# Fitting an antibody to a charged, patchy Microvirus surface

How do you grip a surface where greasy side chains sit among acids and bases? Covering a hydrophobic patch releases water, but burying a nearby charge without a partner is costly. That is the problem posed by this site on a nonstructural protein from Microvirus, and the binder is an antibody Fv. All structures and binding outcomes here are computed predictions, with no measurements behind them.

Target sequence: MKVNIYSIRDELAELYGNLFLVNPKVAMRQFGLMQQEMEAADKKDRVIYLMGTFDAETGEIELVHPQAVFKLEREESND

Starting design: VH: EVQLVESGGGLVQPGGSLRLSCAASGFSLSFQVIHWVRQAPGKGLEWVASINTNTGITYYADSVKGRFTISADTSKNTAYLQMNSLRAEDTAVYYCARELDFGIFYYWGQGTLVTVSS VL: DIQMTQSPSSLSASVGDRVTITCRASQSIKLALAWYQQKPGKAPKLLIYSASRLRSGVPSRFSGSRSGTDFTLTISSLQPEDFATYYCQQYLSQPPTFGQGTKVEIK

Co-folded model of the target and the binder:
């Protein structure tokens, strides 16, 4: 089983937070829940970064250069 | 409404044990970092322990390492602090707290008092 | 461990006064500083995070600022409900650490 390793980054402070292991098939739903909580708390400048992968069958960790994958601040769009 | 309710405090002799509970409501304990923070009577705040309920990773203050164990049961939406080998200096109100990110404690319980006295 | 040195340990003030509380970190913590208010018998309440950002619902008379490793909480016009103990807390590194607290008392 392979999971993605994520961190929340405060883009203003340029600081990475705690690591989370998330199955990529459910990641977008989890990020949506986090976005809702950040909006309710009026916290800004939060972005989720992909940090790497972990394979639970082999024990292998593959790190990547951190890549922004989800803004926890909802963008203004005319949905 | 987000709530955290601590329980399990009381009077205990030195060397004794207690287990504190932190019952969460209004949110799922999954994918959270839950903390215990204590305050001795008339003193300031001291961080005690944390658990990332997603990874199972725990951290402890040096003053409690090896004696206290933090855990969580997400099926019961409850975090725990098992306190063993208690000492007089562990006497405090114990708060559980929820961070949203970065160790910022947005939500606190009401606290539960632990008194360690012979 | 990053040590947080808070001053003063207590102060007396009147309603309407401008109150300033300082907190110094033993090393750089960037903007990773929070301020809490605690009233007797109650849990702490988050006021400010990221050194200067007010939590939703916190009155605008509260403000925070940073100069290097020195952080300041300011209450521009003290109100009766502001008599409490205030704590700073760094969250850059483990373990999280608090200042010793500043008790704001009525004069």
């Amino acid at each position: 089983m392979k999971v993605n390793i994520y961190s929340i980054r405060d883009e203003l402070a340029e600081l990475y937070g705690n690591l989370f292991l998330v199955n990529p098939k459910v990641a977008m739903r989890q990020f949506g829940l986090m976005q809702q909580e950040m909006e309710a708390a009026d916290k800004k400048d939060r972005v989720i970064y992909l940090m790497g992968t972990f394979d639970a069958e082999t024990g292998e960790i593959e790190l990547v250069h951190p890549q922004a994958v989800f803004k926890l601040e909802r963008e203004e769009s005319n949905d | 409404e987000v709530q955290l309710v601590e329980s399990g405090g009381g009077l205990v002799q030195p060397g004794g044990s207690l287990r504190l509970s932190c019952a969460a409501s209004g949110f799922s304990l999954s994918f959270q970092v839950i903390h215990w923070v204590r305050q001795a009577p008339g003193k300031g705040l001291e961080w005690v322990a944390s658990i990332n309920t997603n990874t199972g990773i725990t951290y402890y203050a040096d003053s409690v390492k090896g004696r206290f164990t933090i855990s969580a049961d997400t099926s019961k939406n409850t975090a725990y602090l098992q306190m063993n080998s208690l000492r007089a200096e562990d006497t405090a109100v114990y708060y559980c707290a929820r961070e949203l990110d970065f160790g910022i404690f947005y939500y606190w319980g009401q606290g539960t008092l632990v008194t360690v006295s012979s | 461990d990053i040590q947080m040195t808070q001053s003063p340990s207590s102060l007396s003030a009147s309603v309407g006064d401008r109150v300033t509380i300082t907190c110094r970190a033993s090393q750089s913590i960037k903007l990773a500083l929070a301020w809490y208010q605690q009233k007797p018998g109650k849990a702490p309440k988050l006021l400010i995070y990221s050194a200067s950002r007010l939590r939703s619902g916190v009155p605008s008379r509260f403000s925070g600022s940073r100069s290097g490793t020195d952080f300041t909480l300011t209450i521009s016009s003290l109100q009766p409900e502001d008599f409490a103990t205030y704590y700073c807390q760094q969250y850059l590194s483990q373990p999280p650490t608090f200042g010793q607290g500043t008790k704001v008392e009525i004069k």

H: and L: mark the antibody's heavy and light chains, and residues without a prefix belong to the target. Numbering is sequential along each chain, rather than following an antibody scheme.

At the start, CDR-H3 lays H:Phe102 across the target around Leu15 and Tyr16, while H:Asp101 pairs with Lys43 and Arg46. CDR-H2 hydrogen-bonds to the backbone around Phe20, and the light chain reaches Ala13, Leu15 and the stretch from Asp42 to Asp45. Each trial modifies the best design so far and is compared with it.

## 1. H:Asn52His

After H:Asn52His, how well does this antibody bind?

Prediction: Probably less well than before.

H:Asn52, in CDR-H2, hydrogen-bonds to the backbone of Leu19. With histidine there, the complex cannot be modelled reliably. A backbone partner has little freedom to move, so the bulkier ring may be unable to reproduce the amide's geometry. Asparagine stays.

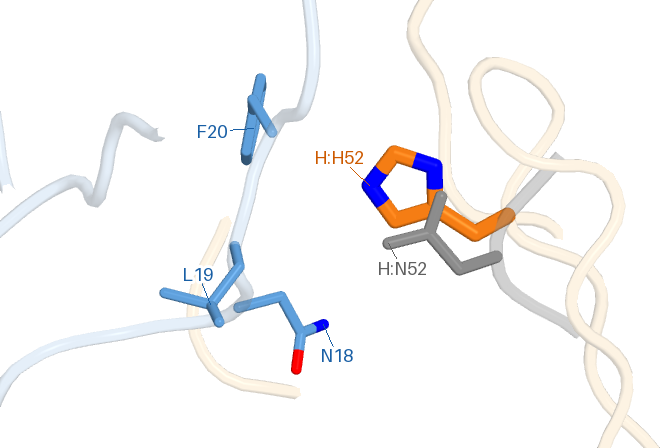
H:Asn52His beside Asn18, Leu19 and Phe20, with the old side chain gray, the new one orange and target residues blue. The close-ups each come from a single predicted structure, whose polar contacts are dashed; some don't hold up in repeat predictions, and the text doesn't count them.

## 2. H:Phe31Gln and H:Arg98Tyr

Is binding preserved in the variant carrying H:Phe31Gln and H:Arg98Tyr?

Prediction: No, it is expected to weaken.

H:Phe31 in CDR-H1 rests against Gln30, and H:Arg98 in CDR-H3 forms a salt bridge with Glu37. The variant gives up a hydrophobic side chain and a positive charge, and has no dependable pose. Either loss could be responsible, and neither mutation is kept.

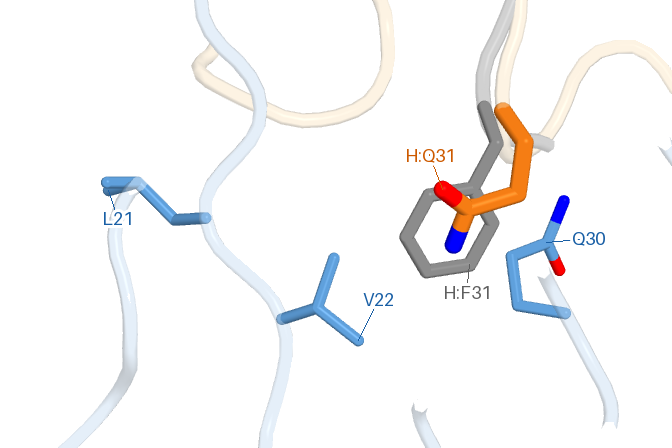
H:Phe31Gln near Leu21, Val22 and Gln30, with the variant laid onto the earlier design's pose.

## 3. H:Phe31Leu and H:Tyr106Leu

Do H:Phe31Leu and H:Tyr106Leu damage the interface?

Prediction: No, binding likely holds at about the same level.

H:Leu31 keeps the Gln30 contact and adds Phe20 and Met34. In CDR-H3, H:Tyr106 lies against Ala41 and Lys43 and hydrogen-bonds to the lysine, whereas leucine touches Asp42 instead. The bridge from H:Arg98 to Glu37 also disappears. New packing may offset the lost polar contacts, and the starting design remains in place.

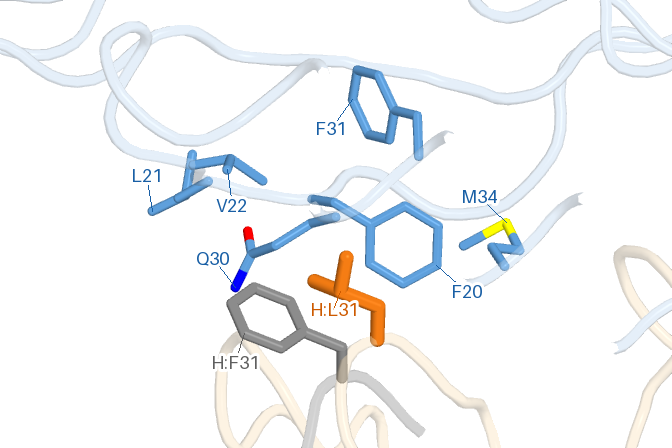
H:Phe31Leu among the target's Phe20, Leu21, Val22, Gln30, Phe31 and Met34.

## 4. L:Tyr49Arg and L:Ser50Tyr

Is binding gained or reduced with L:Tyr49Arg and L:Ser50Tyr?

Prediction: Neither; computed binding is essentially unchanged.

The framework residue L:Tyr49 touches Lys43 and hydrogen-bonds to the Asp42 backbone; arginine bonds to the Ala41 backbone instead. In CDR-L2, L:Ser50 only grazes the target, while tyrosine hydrogen-bonds to Asp10 and covers Ala13. However, L:Leu31 loses Ala13 and H:Phe102 loses Arg46. This looks like an even exchange, and the pair is set aside.

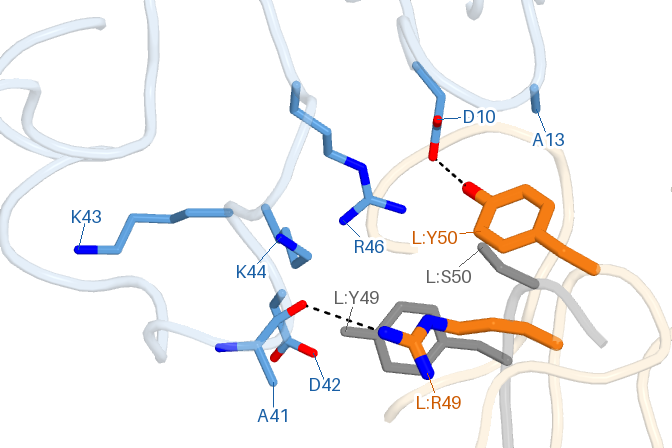
L:Tyr49Arg and L:Ser50Tyr near Asp10, Ala13, Ala41 to Lys44, and Arg46.

## 5. H:Gln32Lys

After H:Gln32Lys, how well does the antibody bind?

Prediction: Probably better than before.

H:Gln32 in CDR-H1 just brushes Glu37. Lysine brings the reach and positive charge to form a salt bridge with this acid, taking over from H:Arg98. The backbone of H:Ser28 also bonds to Glu37, and H:Phe31 gains Phe20, so the benefit may come from seating the whole loop better. This becomes the best design so far.

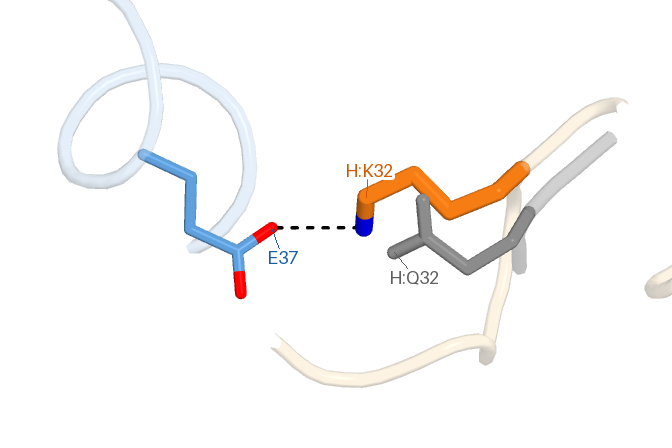
H:Gln32Lys beside Glu37.

## 6. L:Tyr49Phe

Is binding preserved in the L:Tyr49Phe variant?

Prediction: Preserved and, in the model, improved.

Removing the hydroxyl costs a hydrogen bond to Asp42, but the ring now lies against Asp42 and Arg46. Elsewhere, H:Arg98 recovers its bridge to Glu37 and touches Met38. The hydroxyl's bond may have been worth little in competition with water, while the plain ring allows a closer fit. The mutation is carried forward.

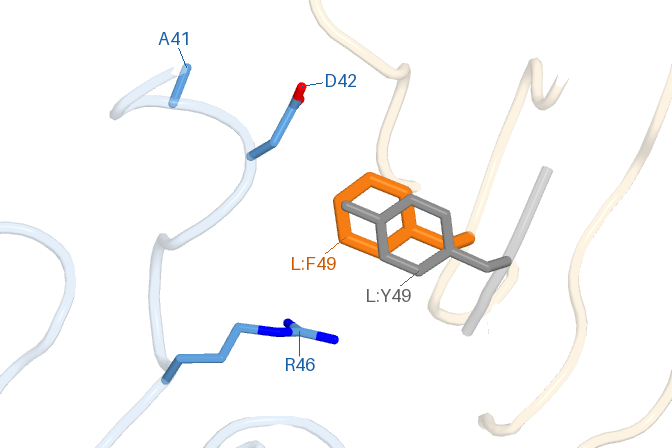
L:Tyr49Phe near Ala41, Asp42 and Arg46.

## 7. H:Asp101Lys

Does H:Asp101Lys harm the interface?

Prediction: Yes, binding likely suffers badly.

H:Asp101 in CDR-H3 sits against Ile8 and Arg46, forming a salt bridge with the arginine. Lysine reverses the charge, and no trustworthy pose emerges. The likely cause is loss of the ion pair, possibly compounded by repulsion from Arg46. Aspartate is retained.

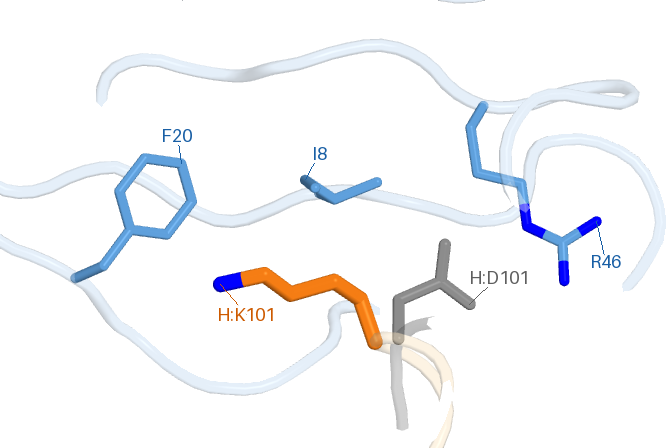
H:Asp101Lys near Ile8, Phe20 and Arg46.

## 8. L:Phe49Asn

Is binding gained or reduced with L:Phe49Asn?

Prediction: Reduced, according to the model.

The small amide scarcely reaches Asp42 and Arg46, which the ring covers. H:Arg98 and H:Tyr106 also lose Met38, and a new bridge from L:Arg53 to Asp10 does not make up the difference. This spot seems to favor a side chain large enough to fill it, so phenylalanine stays.

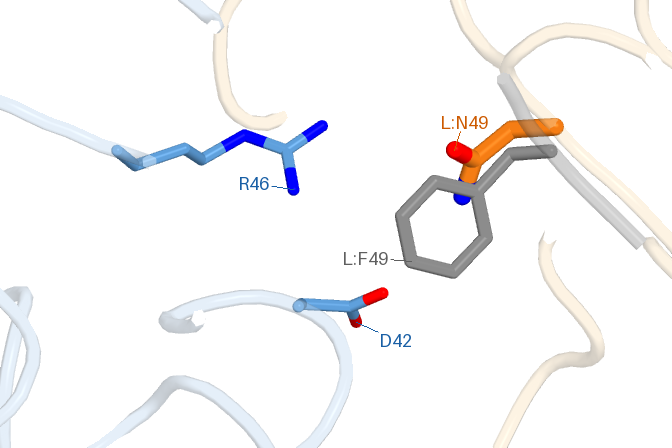
L:Phe49Asn beside Asp42 and Arg46.

## 9. L:Tyr91Phe

After L:Tyr91Phe, how well does the antibody bind?

Prediction: Probably far less well than before.

L:Tyr91 in CDR-L3 has no consistent target contact. Phenylalanine gains one with Leu15, but H:Arg98 and H:Tyr106 lose Met38. These changes do not readily explain so large a drop; perhaps the hydroxyl helps organize the antibody's own loops. The mutation is discarded.

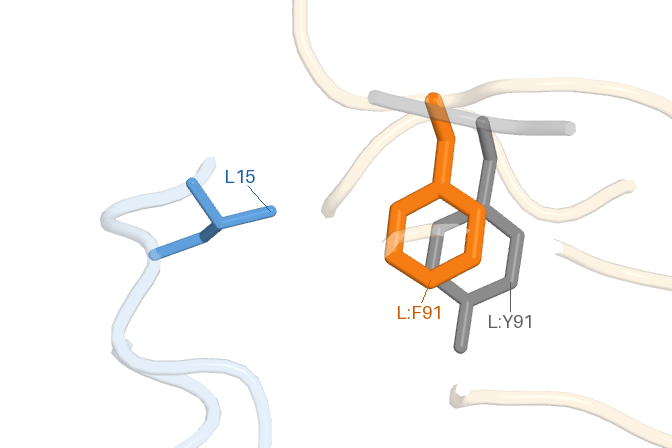
L:Tyr91Phe beside Leu15.

## 10. H:Asn52Pro

Is binding preserved in the H:Asn52Pro variant?

Prediction: No, it is expected to fall sharply.

Proline has no side-chain group that can hydrogen-bond to the Leu19 backbone as asparagine does, and its ring may also distort CDR-H2. As with histidine, the model finds no convincing placement, which suggests that the amide's particular fit matters. Asparagine stays.

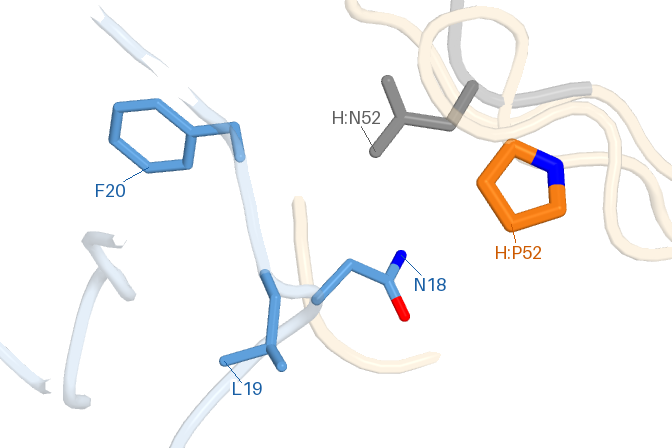
H:Asn52Pro near Asn18, Leu19 and Phe20.

## 11. H:Asn52Gly and L:Arg55Tyr

Do H:Asn52Gly and L:Arg55Tyr damage the interface?

Prediction: Yes, binding likely suffers severely.

Glycine removes the side chain that bonds to Leu19, while tyrosine replaces a CDR-L2 arginine that only skims Asp42. The resulting pose is too uncertain to interpret. Earlier trials make H:Asn52Gly the natural suspect, although a contribution from L:Arg55Tyr cannot be excluded. Both are dropped.

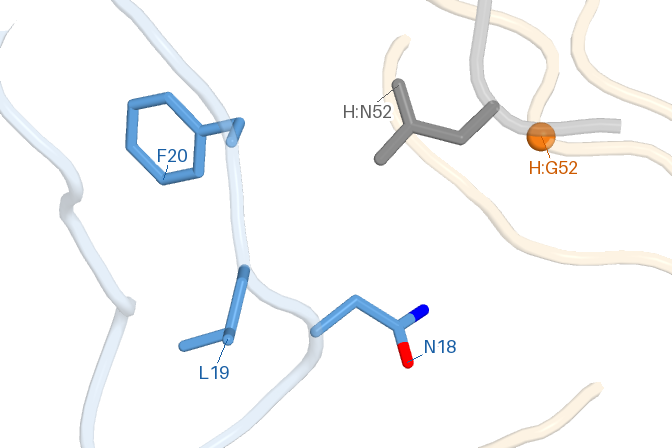
H:Asn52Gly near Asn18, Leu19 and Phe20.

## 12. H:Tyr106Lys and L:Leu31Phe

Is binding gained or reduced with H:Tyr106Lys and L:Leu31Phe?

Prediction: Computed binding is reduced.

H:Tyr106 now covers Met38 and Asp42 and hydrogen-bonds to the latter. Lysine forms salt bridges with Glu39 and Asp42 but leaves Met38, and H:Arg98 loses Glu37 and Met38. In CDR-L1, phenylalanine fails to keep leucine's contacts with Leu12 and Ala13. The new ion pairs apparently cannot repay these losses, though the blame cannot be divided between the mutations. Neither is kept.

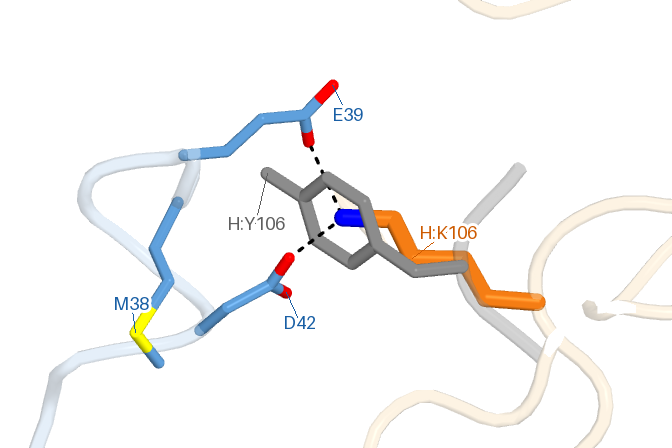
H:Tyr106Lys near Met38, Glu39 and Asp42.

## 13. L:Arg55Lys and L:Pro96Leu

After L:Arg55Lys and L:Pro96Leu, how well does the antibody bind?

Prediction: Probably better than before.

L:Lys55 remains at the fringe of Asp42, like the arginine, and position 96 in CDR-L3 makes no steady target contact with either side chain. H:Tyr106 gains a hydrogen bond to the Glu39 backbone, while H:Val33 and H:Glu99 lose Asn18. The contacts offer no clear explanation, so the effect may be indirect. Both mutations join the best design so far.

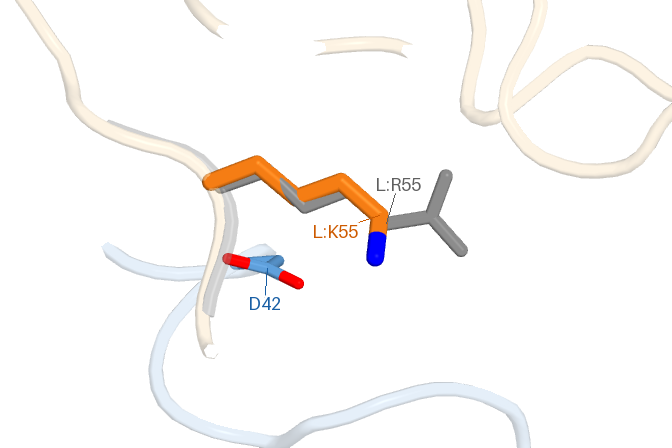
L:Arg55Lys beside Asp42.

## 14. H:Lys32Val and H:Leu100Ile

Is binding preserved in the variant carrying H:Lys32Val and H:Leu100Ile?

Prediction: No, a steep decline is expected.

Valine cannot form the lysine's salt bridge with Glu37 and merely brushes Phe20. In CDR-H3, isoleucine keeps leucine's contact with Met38, but H:Arg98 and H:Tyr106 lose theirs. Losing the charge is a plausible cause, consistent with trial 5, although isoleucine's different branching could also disturb the loop. The pair is rejected.

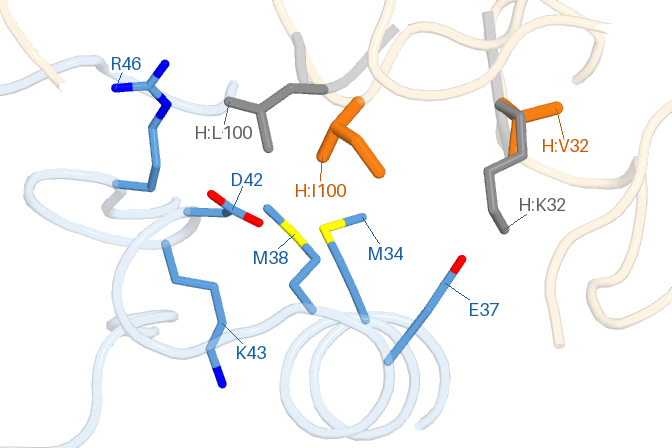
H:Lys32Val and H:Leu100Ile near Met34, Glu37, Met38, Asp42, Lys43 and Arg46.

## 15. H:Ser28Pro and L:Ser52Ile

Do H:Ser28Pro and L:Ser52Ile harm the interface?

Prediction: No, they likely benefit binding.

Neither serine touches the target consistently. In CDR-L2, isoleucine reaches Leu12, a natural hydrophobic partner, and L:Arg53 joins it there. Proline only grazes Glu37 but might stiffen CDR-H1. H:Phe31 also gains Val22, and H:Glu99 hydrogen-bonds to Asn18. Covering Leu12 is an appealing explanation, but the credit belongs to the pair, and both are carried forward.

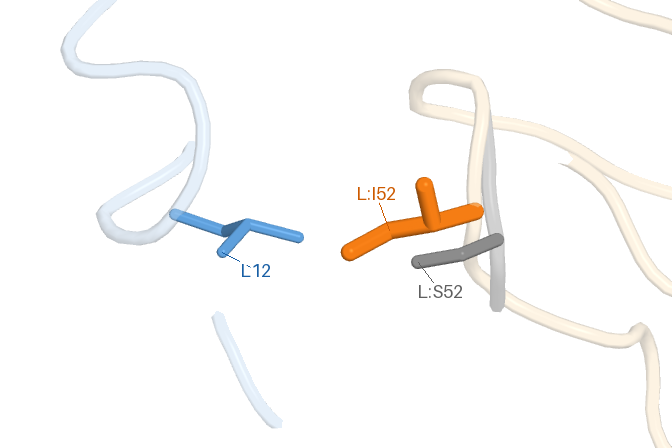
L:Ser52Ile beside Leu12.

## 16. H:Asp101Gly

Is binding gained or reduced with H:Asp101Gly?

Prediction: Greatly reduced in the model.

Glycine gives up the salt bridge and packing with Arg46, leaving only faint contact with Gly17 and Asn18. H:Phe102 picks up Ile8, Arg9 and Arg46, but H:Arg98, H:Leu100 and H:Tyr106 all leave Met38. Since removing the charge hurts, as reversing it does, the aspartate probably anchors CDR-H3. It stays.

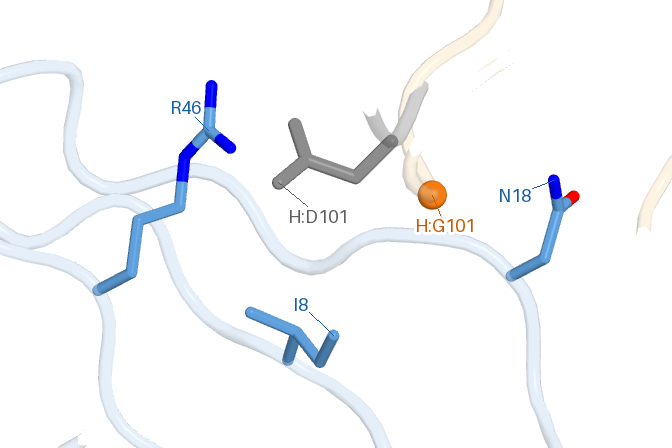
H:Asp101Gly near Ile8, Asn18 and Arg46.

## What this target wants from a binder

The best design overall comes from trial 15 and carries H:Ser28Pro, H:Gln32Lys, L:Tyr49Phe, L:Ser52Ile, L:Arg55Lys and L:Pro96Leu. It is predicted to bind far better than the starting design, with a confidently modelled interface.

Final design: VH: EVQLVESGGGLVQPGGSLRLSCAASGFPLSFKVIHWVRQAPGKGLEWVASINTNTGITYYADSVKGRFTISADTSKNTAYLQMNSLRAEDTAVYYCARELDFGIFYYWGQGTLVTVSS VL: DIQMTQSPSSLSASVGDRVTITCRASQSIKLALAWYQQKPGKAPKLLIFSAIRLKSGVPSRFSGSRSGTDFTLTISSLQPEDFATYYCQQYLSQPLTFGQGTKVEIK

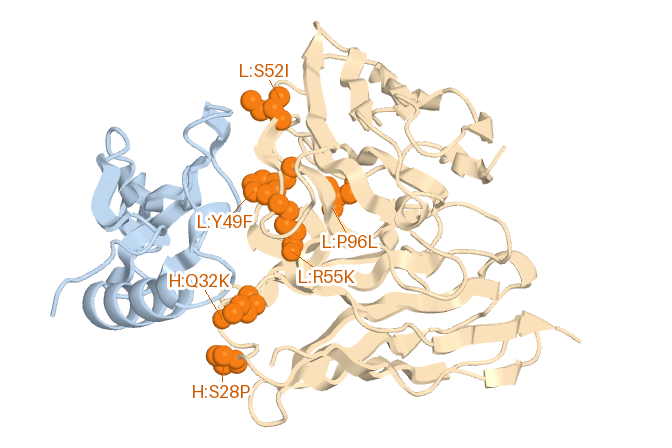
The whole final complex, with the target pale blue, the binder pale orange and side chains that differ from the start as orange spheres.

The predictions favor precisely placed polar anchors: asparagine at H:52 for the Leu19 backbone, aspartate at H:101 for Arg46, and lysine at H:32, alongside H:Arg98, for Glu37.

Around these, they favor hydrophobic cover. Phenylalanine at L:49 fits against Asp42 and Arg46, H:Phe31 lies over Phe20 and Val22, and L:Leu31 and L:Ile52 meet Leu12. H:Leu100 and H:Tyr106 help enclose Met38, whose contacts recede in several weaker variants. H:Phe102 spans Leu15 to Gly17, though no trial tests it directly.

They argue against replacing H:Asn52, removing or reversing the charge of H:Asp101, putting a small polar residue at L:49, or giving up packing for extra salt bridges. They also favor keeping L:Tyr91, which appears to matter even without a steady contact with the target.